# Antibody variants against a Ruminococcus PqqD family protein

An arginine on a helix stands out at this site on the target, a PqqD family protein from Ruminococcus. Its charged tip offers salt bridges and hydrogen bonds, while its long stem offers a surface to pack against. The binder is an antibody Fv with chains VH and VL. All structures and binding effects here come from computational prediction, not laboratory measurement.

Target sequence: MKLNECFIPHQIDGQAVIVPVAGTEFHGLIQGNKTLSVIAECLTRDVTEEEIVDVLCERFDGDREVIRADVAAAITRLKEIGAIDE

Starting design: VH: QVQLVQSGAEVKKPGASVKVSCKASGYTFTGHKIHWVRQAPGQGLEWMGYIDPRDGSTKYNEKFKGKATMTSDTSASTAYMELSSLRSDDTAVYYCARKESNIWSGLLYWGQGTTVTVSS VL: DIVMTQSPSTLSASVGDRVTITCKASQSIDFDLAWYQQKPGKAPKLLISDATYLMSGVPSRFSGSGSGTEFTLTISSLQPDDFATYFCQQDYDDPWTFGQGTKLEIK

Co-folded model of the target and the binder:
Amino acid sequence: MKLNECFIPHQIDGQAVIVPVAGTEFHGLIQGNKTLSVIAECLTRDVTEEEIVDVLCERFDGDREVIRADVAAAITRLKEIGAIDE
Amino acid sequence: QVQLVQSGAEVKKPGASVKVSCKASGYTFTGHKIHWVRQAPGQGLEWMGYIDPRDGSTKYNEKFKGKATMTSDTSASTAYMELSSLRSDDTAVYYCARKESNIWSGLLYWGQGTTVTVSS
Amino acid sequence: DIVMTQSPSTLSASVGDRVTITCKASQSIDFDLAWYQQKPGKAPKLLISDATYLMSGVPSRFSGSGSGTEFTLTISSLQPDDFATYFCQQDYDDPWTFGQGTKLEIK
């Protein structure tokens, strides 16, 4: 999976912001913390959910199950707005 | 489907204690914090703190330190909040709630609330 | 503590009206702002996550905007089901705090 080219990731004041390109059906912004910023970075290329979890576990000294839940929640919301190319 | 089911209404006298339960189902209990929120009659919402069932760690709003004690029983998938030395101004509805995830703001899943009435 | 100030405290409106509720934070909370609807005897219902994200199953007449210190909840065409109390809430910093609430009443 990777981020759809109609959704552009940015970082504003250290926070993640994903902005839809004009003409997409979704008209809001996706805003999130540093975890979302790293997830969006991974999604600039074709990756699996487990690969994203692996990257986060290397960058953050967090519990893997907590990280997996956060990745799943991010992917779910991004899929709901059509931001993921599978 | 995520559910939080709380214990029933309680009527107490001043000076007593009460223990409210919040039974979770439909998800891995140790994967998410349980938050507690209070609402006095006709008033707004107050965040009381949370318990993390993974390791039993807690965070309390300073206003409720010494009043509230949050615990959990992972084998029963149940969070508890005990209020000690009850006063009439502890009369409120007490909710347990859970976020969708650590990434997103807001409490998505709520218990039905437990009314605690403290009267002399 | 981050103080969340809602305005107005009470709002009278008619079905079909456009309604705007404002929430101000005492310091920047970036976008870590949630909006809730609460009806009498019920738990709060999450409407808007992260200032602007409409939760699944919430009618599209609801929208949120803002970042930093000023946020708005808008109902584009008020329906009978929308008469309730609305709360904003920050989860940027501990303790988490709610606005005082806005009671939306039928005119």

Numbering is sequential along each chain, with no antibody scheme applied. Binder residues are marked VH or VL, and all others belong to the target. Each variant is made from, and compared with, the working design, meaning the best so far.

## VL Y53K

VL Tyr53, in CDR-L2, rests against Arg77 and hydrogen-bonds to Glu80. What happens to affinity when lysine replaces it?

Predicted affinity falls sharply, and no reliable binding pose emerges. Lysine probably gives up the ring's packing while bringing positive charge close to Arg77.

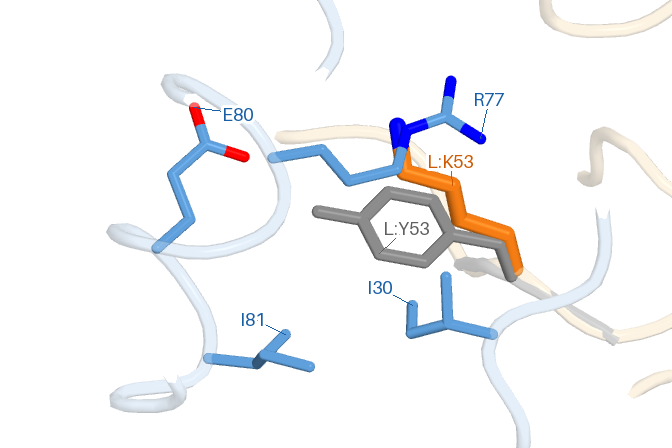
VL Y53K overlaid on the working design's pose, with the old side chain gray, the new one orange and target residues, including Arg77 and Glu80, blue. The close-ups each come from a single predicted structure, whose polar contacts are dashed; a bond that most other predictions lack is treated as absent in the text.

## VL D30S

VL Asp30, in CDR-L1, only grazes Gln15. Is serine here a neutral change for binding?

Yes, it is predicted to be about neutral. The serine hydrogen-bonds to Gln15 and VH Asn102 gains a backbone hydrogen bond with Asn33, but these bring no clear advantage, and the edit is not kept.

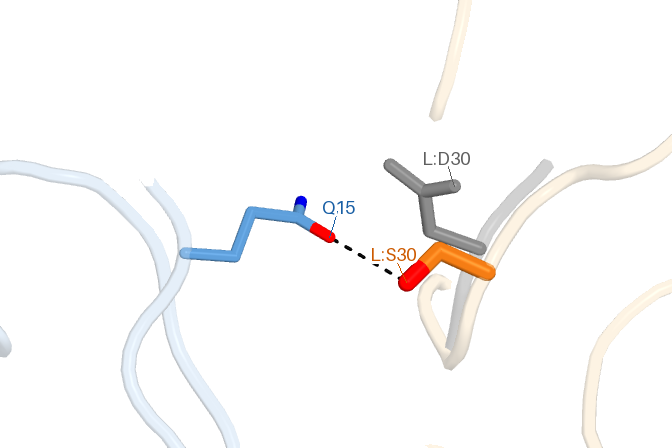
VL D30S beside target Gln15.

## VL D30S/Y53E

Serine again replaces VL Asp30 near Gln15, while glutamate replaces VL Tyr53 against Arg77 and Glu80. Does this pair damage binding?

It does; predicted binding suffers, and the pose is uncertain. Since VL D30S alone is neutral, the glutamate is the likely cause. It could pair with Arg77, but it lacks a ring and may repel Glu80.

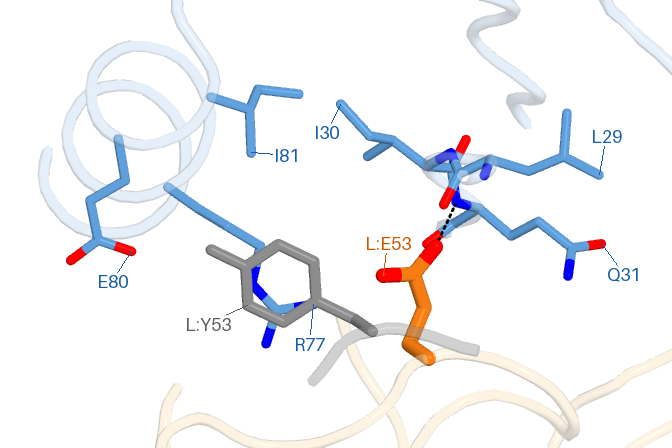
VL Y53E near target Arg77, Glu80 and Ile81.

## VL F31Y/T52Y

VL Phe31, in CDR-L1, lies against Gln15, Gln31 and Gly32, while VL Thr52, in CDR-L2, brushes Leu29 and Gln31. Does tyrosine at both positions leave the target bound more firmly?

No, less firmly in the prediction, and the new contacts cannot be placed with confidence. Added bulk may crowd the target's strand, though neither edit can be singled out.

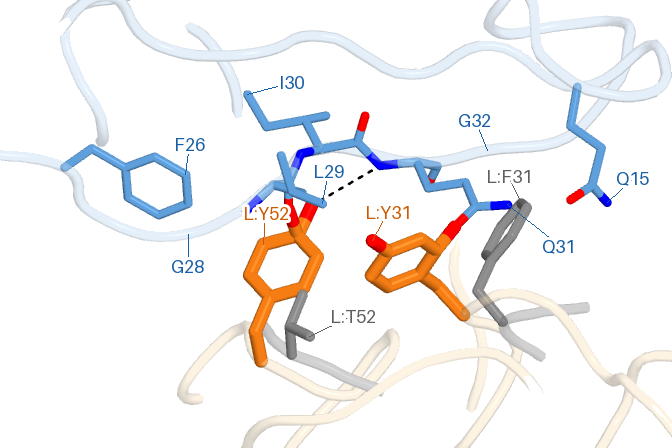
VL F31Y/T52Y with target Gln15, Leu29, Gln31 and Gly32.

## VL S49Y

VL Ser49, a framework residue, hydrogen-bonds to Arg77. Is tyrosine here an edit you would regret ordering?

Probably; modelled binding gets worse, with no dependable pose. A large ring is unlikely to put its hydroxyl where serine's sits.

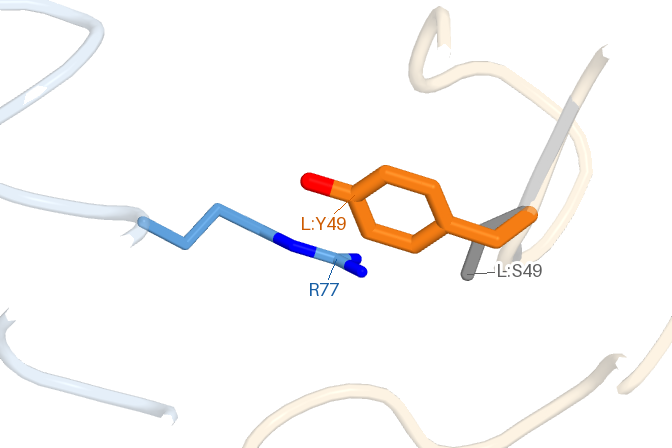
VL S49Y overlaid on the working design's pose beside target Arg77.

## VL Y53R

What happens to affinity when arginine replaces VL Tyr53, the partner of Arg77 and Glu80?

Computed affinity falls steeply, and the pose is unresolved. Although arginine could in principle pair with Glu80, the result echoes lysine's and suggests that positive charge is unwelcome so near Arg77.

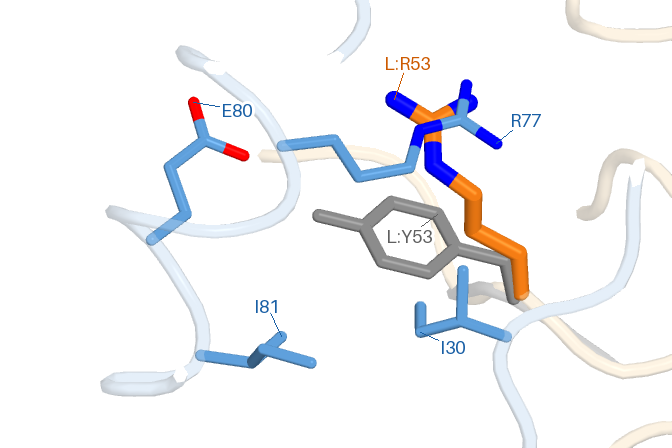
VL Y53R overlaid on the working design's pose near target Arg77 and Glu80.

## VL M55R

VL Met55, in CDR-L2, makes only glancing contact with Arg77. Is arginine here a neutral change?

Yes, predicted binding is about the same, and the edit is left behind. The arginine finds no lasting target partner. VH Glu100 trades its Arg77 salt bridge for packing against Ala73, and VH Asn102 loses some Asp70 contacts while gaining a backbone hydrogen bond with Asn33. These shifts may roughly cancel.

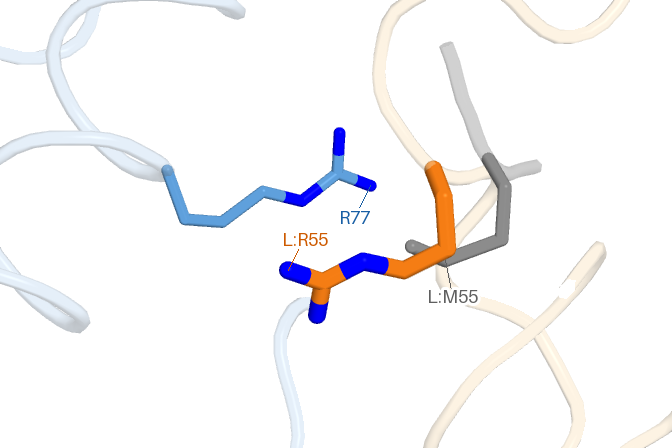
VL M55R beside target Arg77.

## VL F31Y/Y53M

This variant adds a hydroxyl to VL Phe31, which covers Gln15, Gln31 and Gly32, and swaps VL Tyr53, against Arg77 and Glu80, for methionine. Does that harm binding?

It does; binding is expected to weaken, and no trustworthy pose shows why. Methionine may cover Arg77 less well than a flat ring, or the hydroxyl may fit poorly.

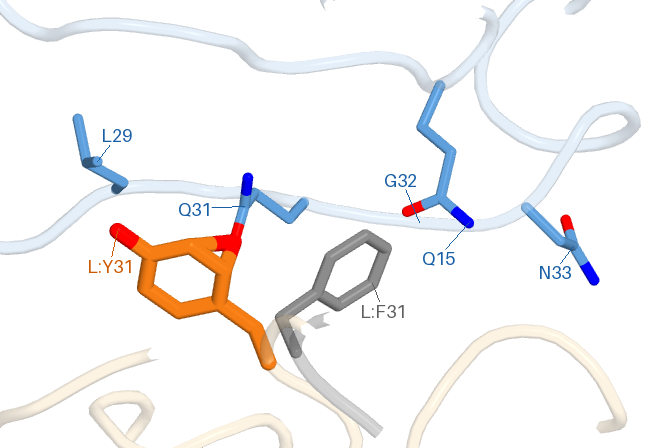
VL F31Y near target Gln15, Gln31 and Gly32.

## VL F31V/M55W

Valine replaces VL Phe31 against Gln15, Gln31 and Gly32, and tryptophan replaces VL Met55 at the edge of Arg77. Is the target held more firmly?

No, it is predicted to be held less firmly, in an uncertain orientation. Valine may be too short to cover the strand, but the bulky tryptophan could also contribute.

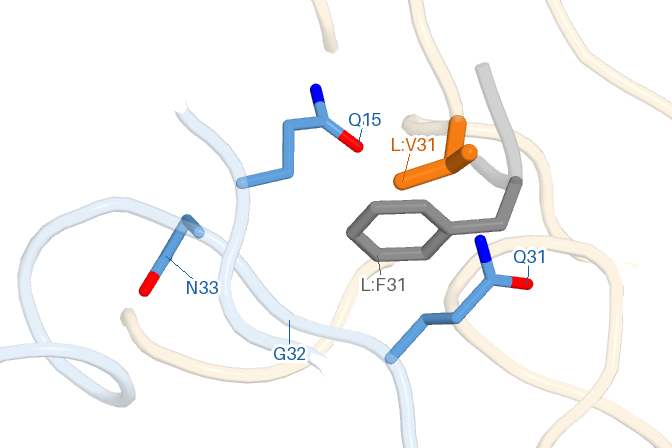
VL F31V with target Gln15, Gln31, Gly32 and Asn33.

## VL S49T

Threonine retains the hydroxyl that VL Ser49 offers Arg77 and adds a methyl group. Would you regret ordering it?

Probably; predicted binding declines, and the contacts are unclear. With tyrosine also disfavored, this position seems to have little spare room.

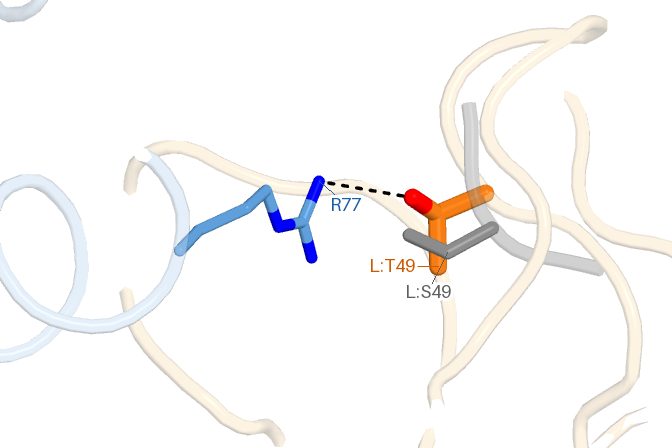
VL S49T beside target Arg77.

## VH N102H / VL F31D

VH Asn102, in CDR-H3, holds Asp70 through packing and hydrogen bonds, while VL Phe31 covers Gln15, Gln31 and Gly32. What happens to affinity when they become histidine and aspartate, respectively?

Modelled affinity falls, leaving no convincing pose. Histidine may miss asparagine's hydrogen-bond geometry, and aspartate removes an aromatic surface, so either could be responsible.

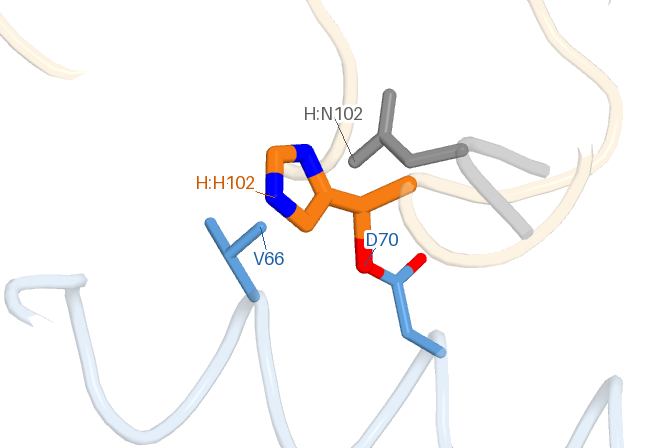
VH N102H near target Val66 and Asp70.

## VL F31M/Y53F

Methionine replaces VL Phe31 against Gln15, Gln31 and Gly32, while VL Tyr53, beside Arg77, loses the hydroxyl it offers Glu80. Is this combination neutral?

No, it is predicted to be detrimental. With the pose in doubt and neither edit tested alone, the cost could lie in the lost ring, the lost hydroxyl or both.

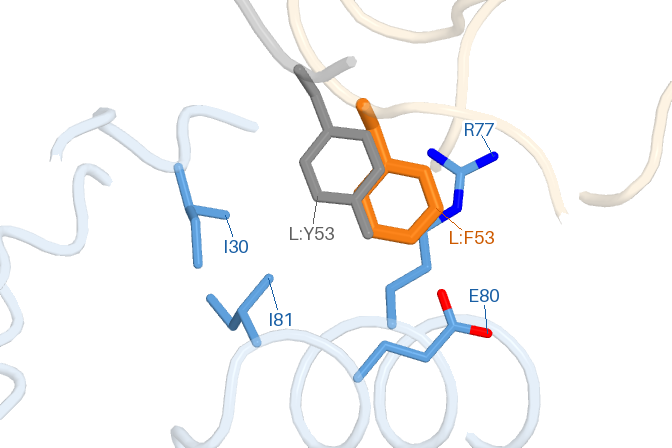
VL Y53F near target Ile30, Arg77, Glu80 and Ile81.

## VH I103F/W104F

In CDR-H3, VH Ile103 touches Thr35 and Asp70. VH Trp104 nestles among Ile30, Leu36, Ala74 and Arg77 and hydrogen-bonds to the Ala73 backbone. Does phenylalanine at both positions damage binding?

It does; computed binding suffers, and the new arrangement is unreliable. A ring may be too bulky in place of isoleucine, and replacing tryptophan removes a hydrogen-bond donor. This variant cannot separate those effects.

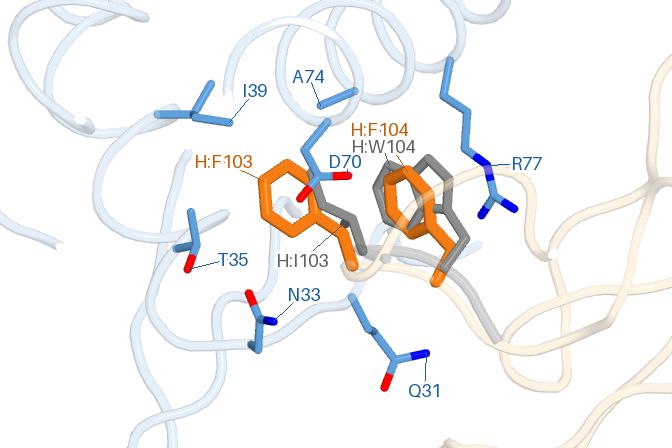
VH I103F/W104F among target Thr35, Asp70, Ala74 and Arg77.

## VL D32H

VL Asp32, in CDR-L1, has no consistent contact with the target. Does histidine here leave the target bound more firmly?

Yes, more firmly by prediction, and this variant becomes the working design. The histidine hydrogen-bonds to Gln15, VH Asn102 gains a backbone hydrogen bond with Asn33, and VH Trp104 gains one to the Gln31 backbone.

Three contacts disappear: VH Trp104 against Ile30, the salt bridge from VL Asp50 to Arg77, and the hydrogen bond from VL Tyr53 to Glu80. Histidine's longer reach may settle the binder along the strands well enough to outweigh these losses.

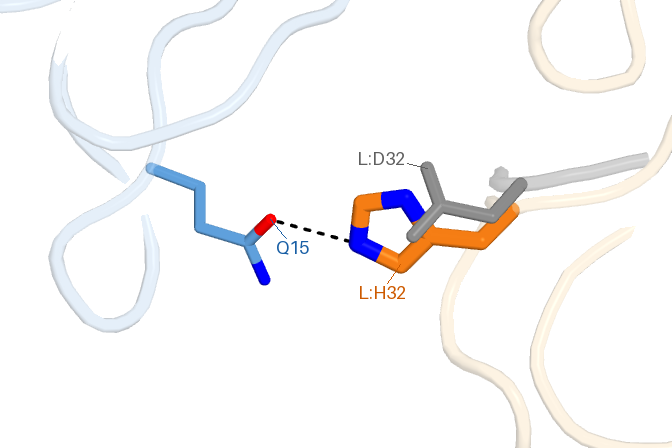
VL D32H beside target Gln15.

## VH T30Y/W104F

VH Thr30, in CDR-H1, skims Val66. VH Trp104 now lies against Leu36, Ala73, Ala74 and Arg77 and hydrogen-bonds to the Gln31 backbone. Would you regret ordering tyrosine and phenylalanine in their places?

No, predicted binding improves, and both edits join the working design. VH Tyr30 only brushes Asp63, while VH Phe104 fits against Gly32, Leu36, Ala74 and Arg77. VH Glu100 gains contact with Ala73, and VL Tyr53 recovers its bond to Glu80.

The smaller ring may suit this largely nonpolar patch, but neither edit can take sole credit. Its acceptance here casts suspicion on VH I103F in the earlier pair, although the surrounding design differs.

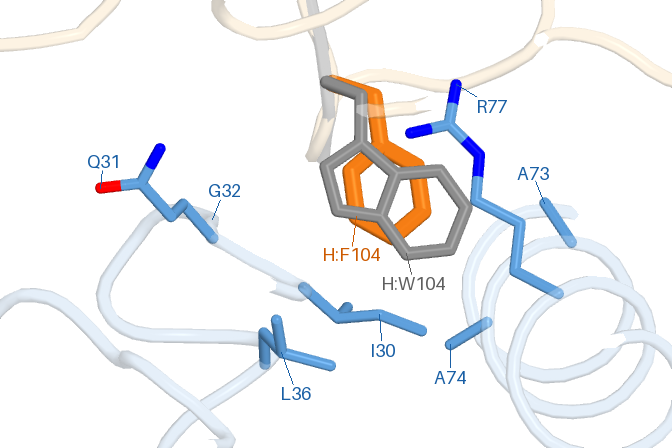
VH W104F among target Gly32, Leu36, Ala74 and Arg77.

## VH G31I

VH Gly31, in CDR-H1, scarcely reaches Val66. What happens to affinity when isoleucine is introduced?

Predicted affinity rises, and the edit is kept. The isoleucine presses against Glu65 and Val66, and VL Asp50 gains contact with Gln31. A branched nonpolar side chain probably covers helix surface that glycine leaves exposed.

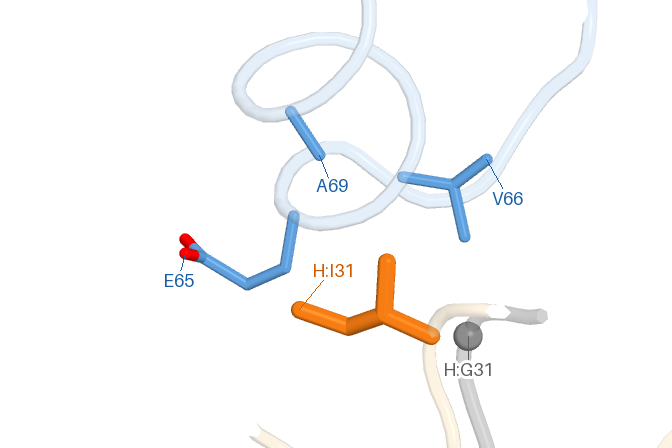
VH G31I near target Glu65, Val66 and Ala69.

## VH T30Y/G31I/W104F with VL D32H

The best design overall combines these four edits. It is predicted to bind far better than the start, and its interface is modelled with confidence.

Final design: VH: QVQLVQSGAEVKKPGASVKVSCKASGYTFYIHKIHWVRQAPGQGLEWMGYIDPRDGSTKYNEKFKGKATMTSDTSASTAYMELSSLRSDDTAVYYCARKESNIFSGLLYWGQGTTVTVSS VL: DIVMTQSPSTLSASVGDRVTITCKASQSIDFHLAWYQQKPGKAPKLLISDATYLMSGVPSRFSGSGSGTEFTLTISSLQPDDFATYFCQQDYDDPWTFGQGTKLEIK

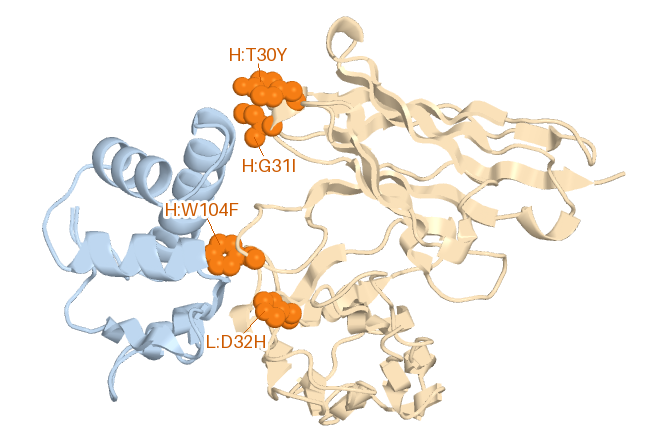
The whole final complex, with the target pale blue, the binder pale orange and side chains that differ from the start as orange spheres.

## What this target wants from a binder

Around Arg77, the predictions favor an acid, a small hydroxyl and aromatic rings. VH Glu100 supplies the salt bridge and VL Ser49 a hydrogen bond. VH Phe104 packs against the arginine, Leu36 and Ala74, while VL Tyr53 ends up against the arginine, Phe26, Ile30 and Ile81.

Toward Asp70, they favor hydrogen bonding from VH Asn102, flanked by packing from VH Ser101 and VH Ile103. Beyond it, nonpolar VH Ile31 covers Glu65 and Val66, and VH Arg54 meets Asp63. On the strands, they favor the VL Phe31 ring amid polar partners: VL Asp30 and VL His32 for Gln15, and VL Asp50 for Gln31.

The predictions argue most strongly against positive charge at VL position 53, and also against enlarging VL Ser49. Replacements of VL Phe31, VH Asn102 and VH Ile103 fare poorly too, but are tested only alongside other edits, so that warning is less certain.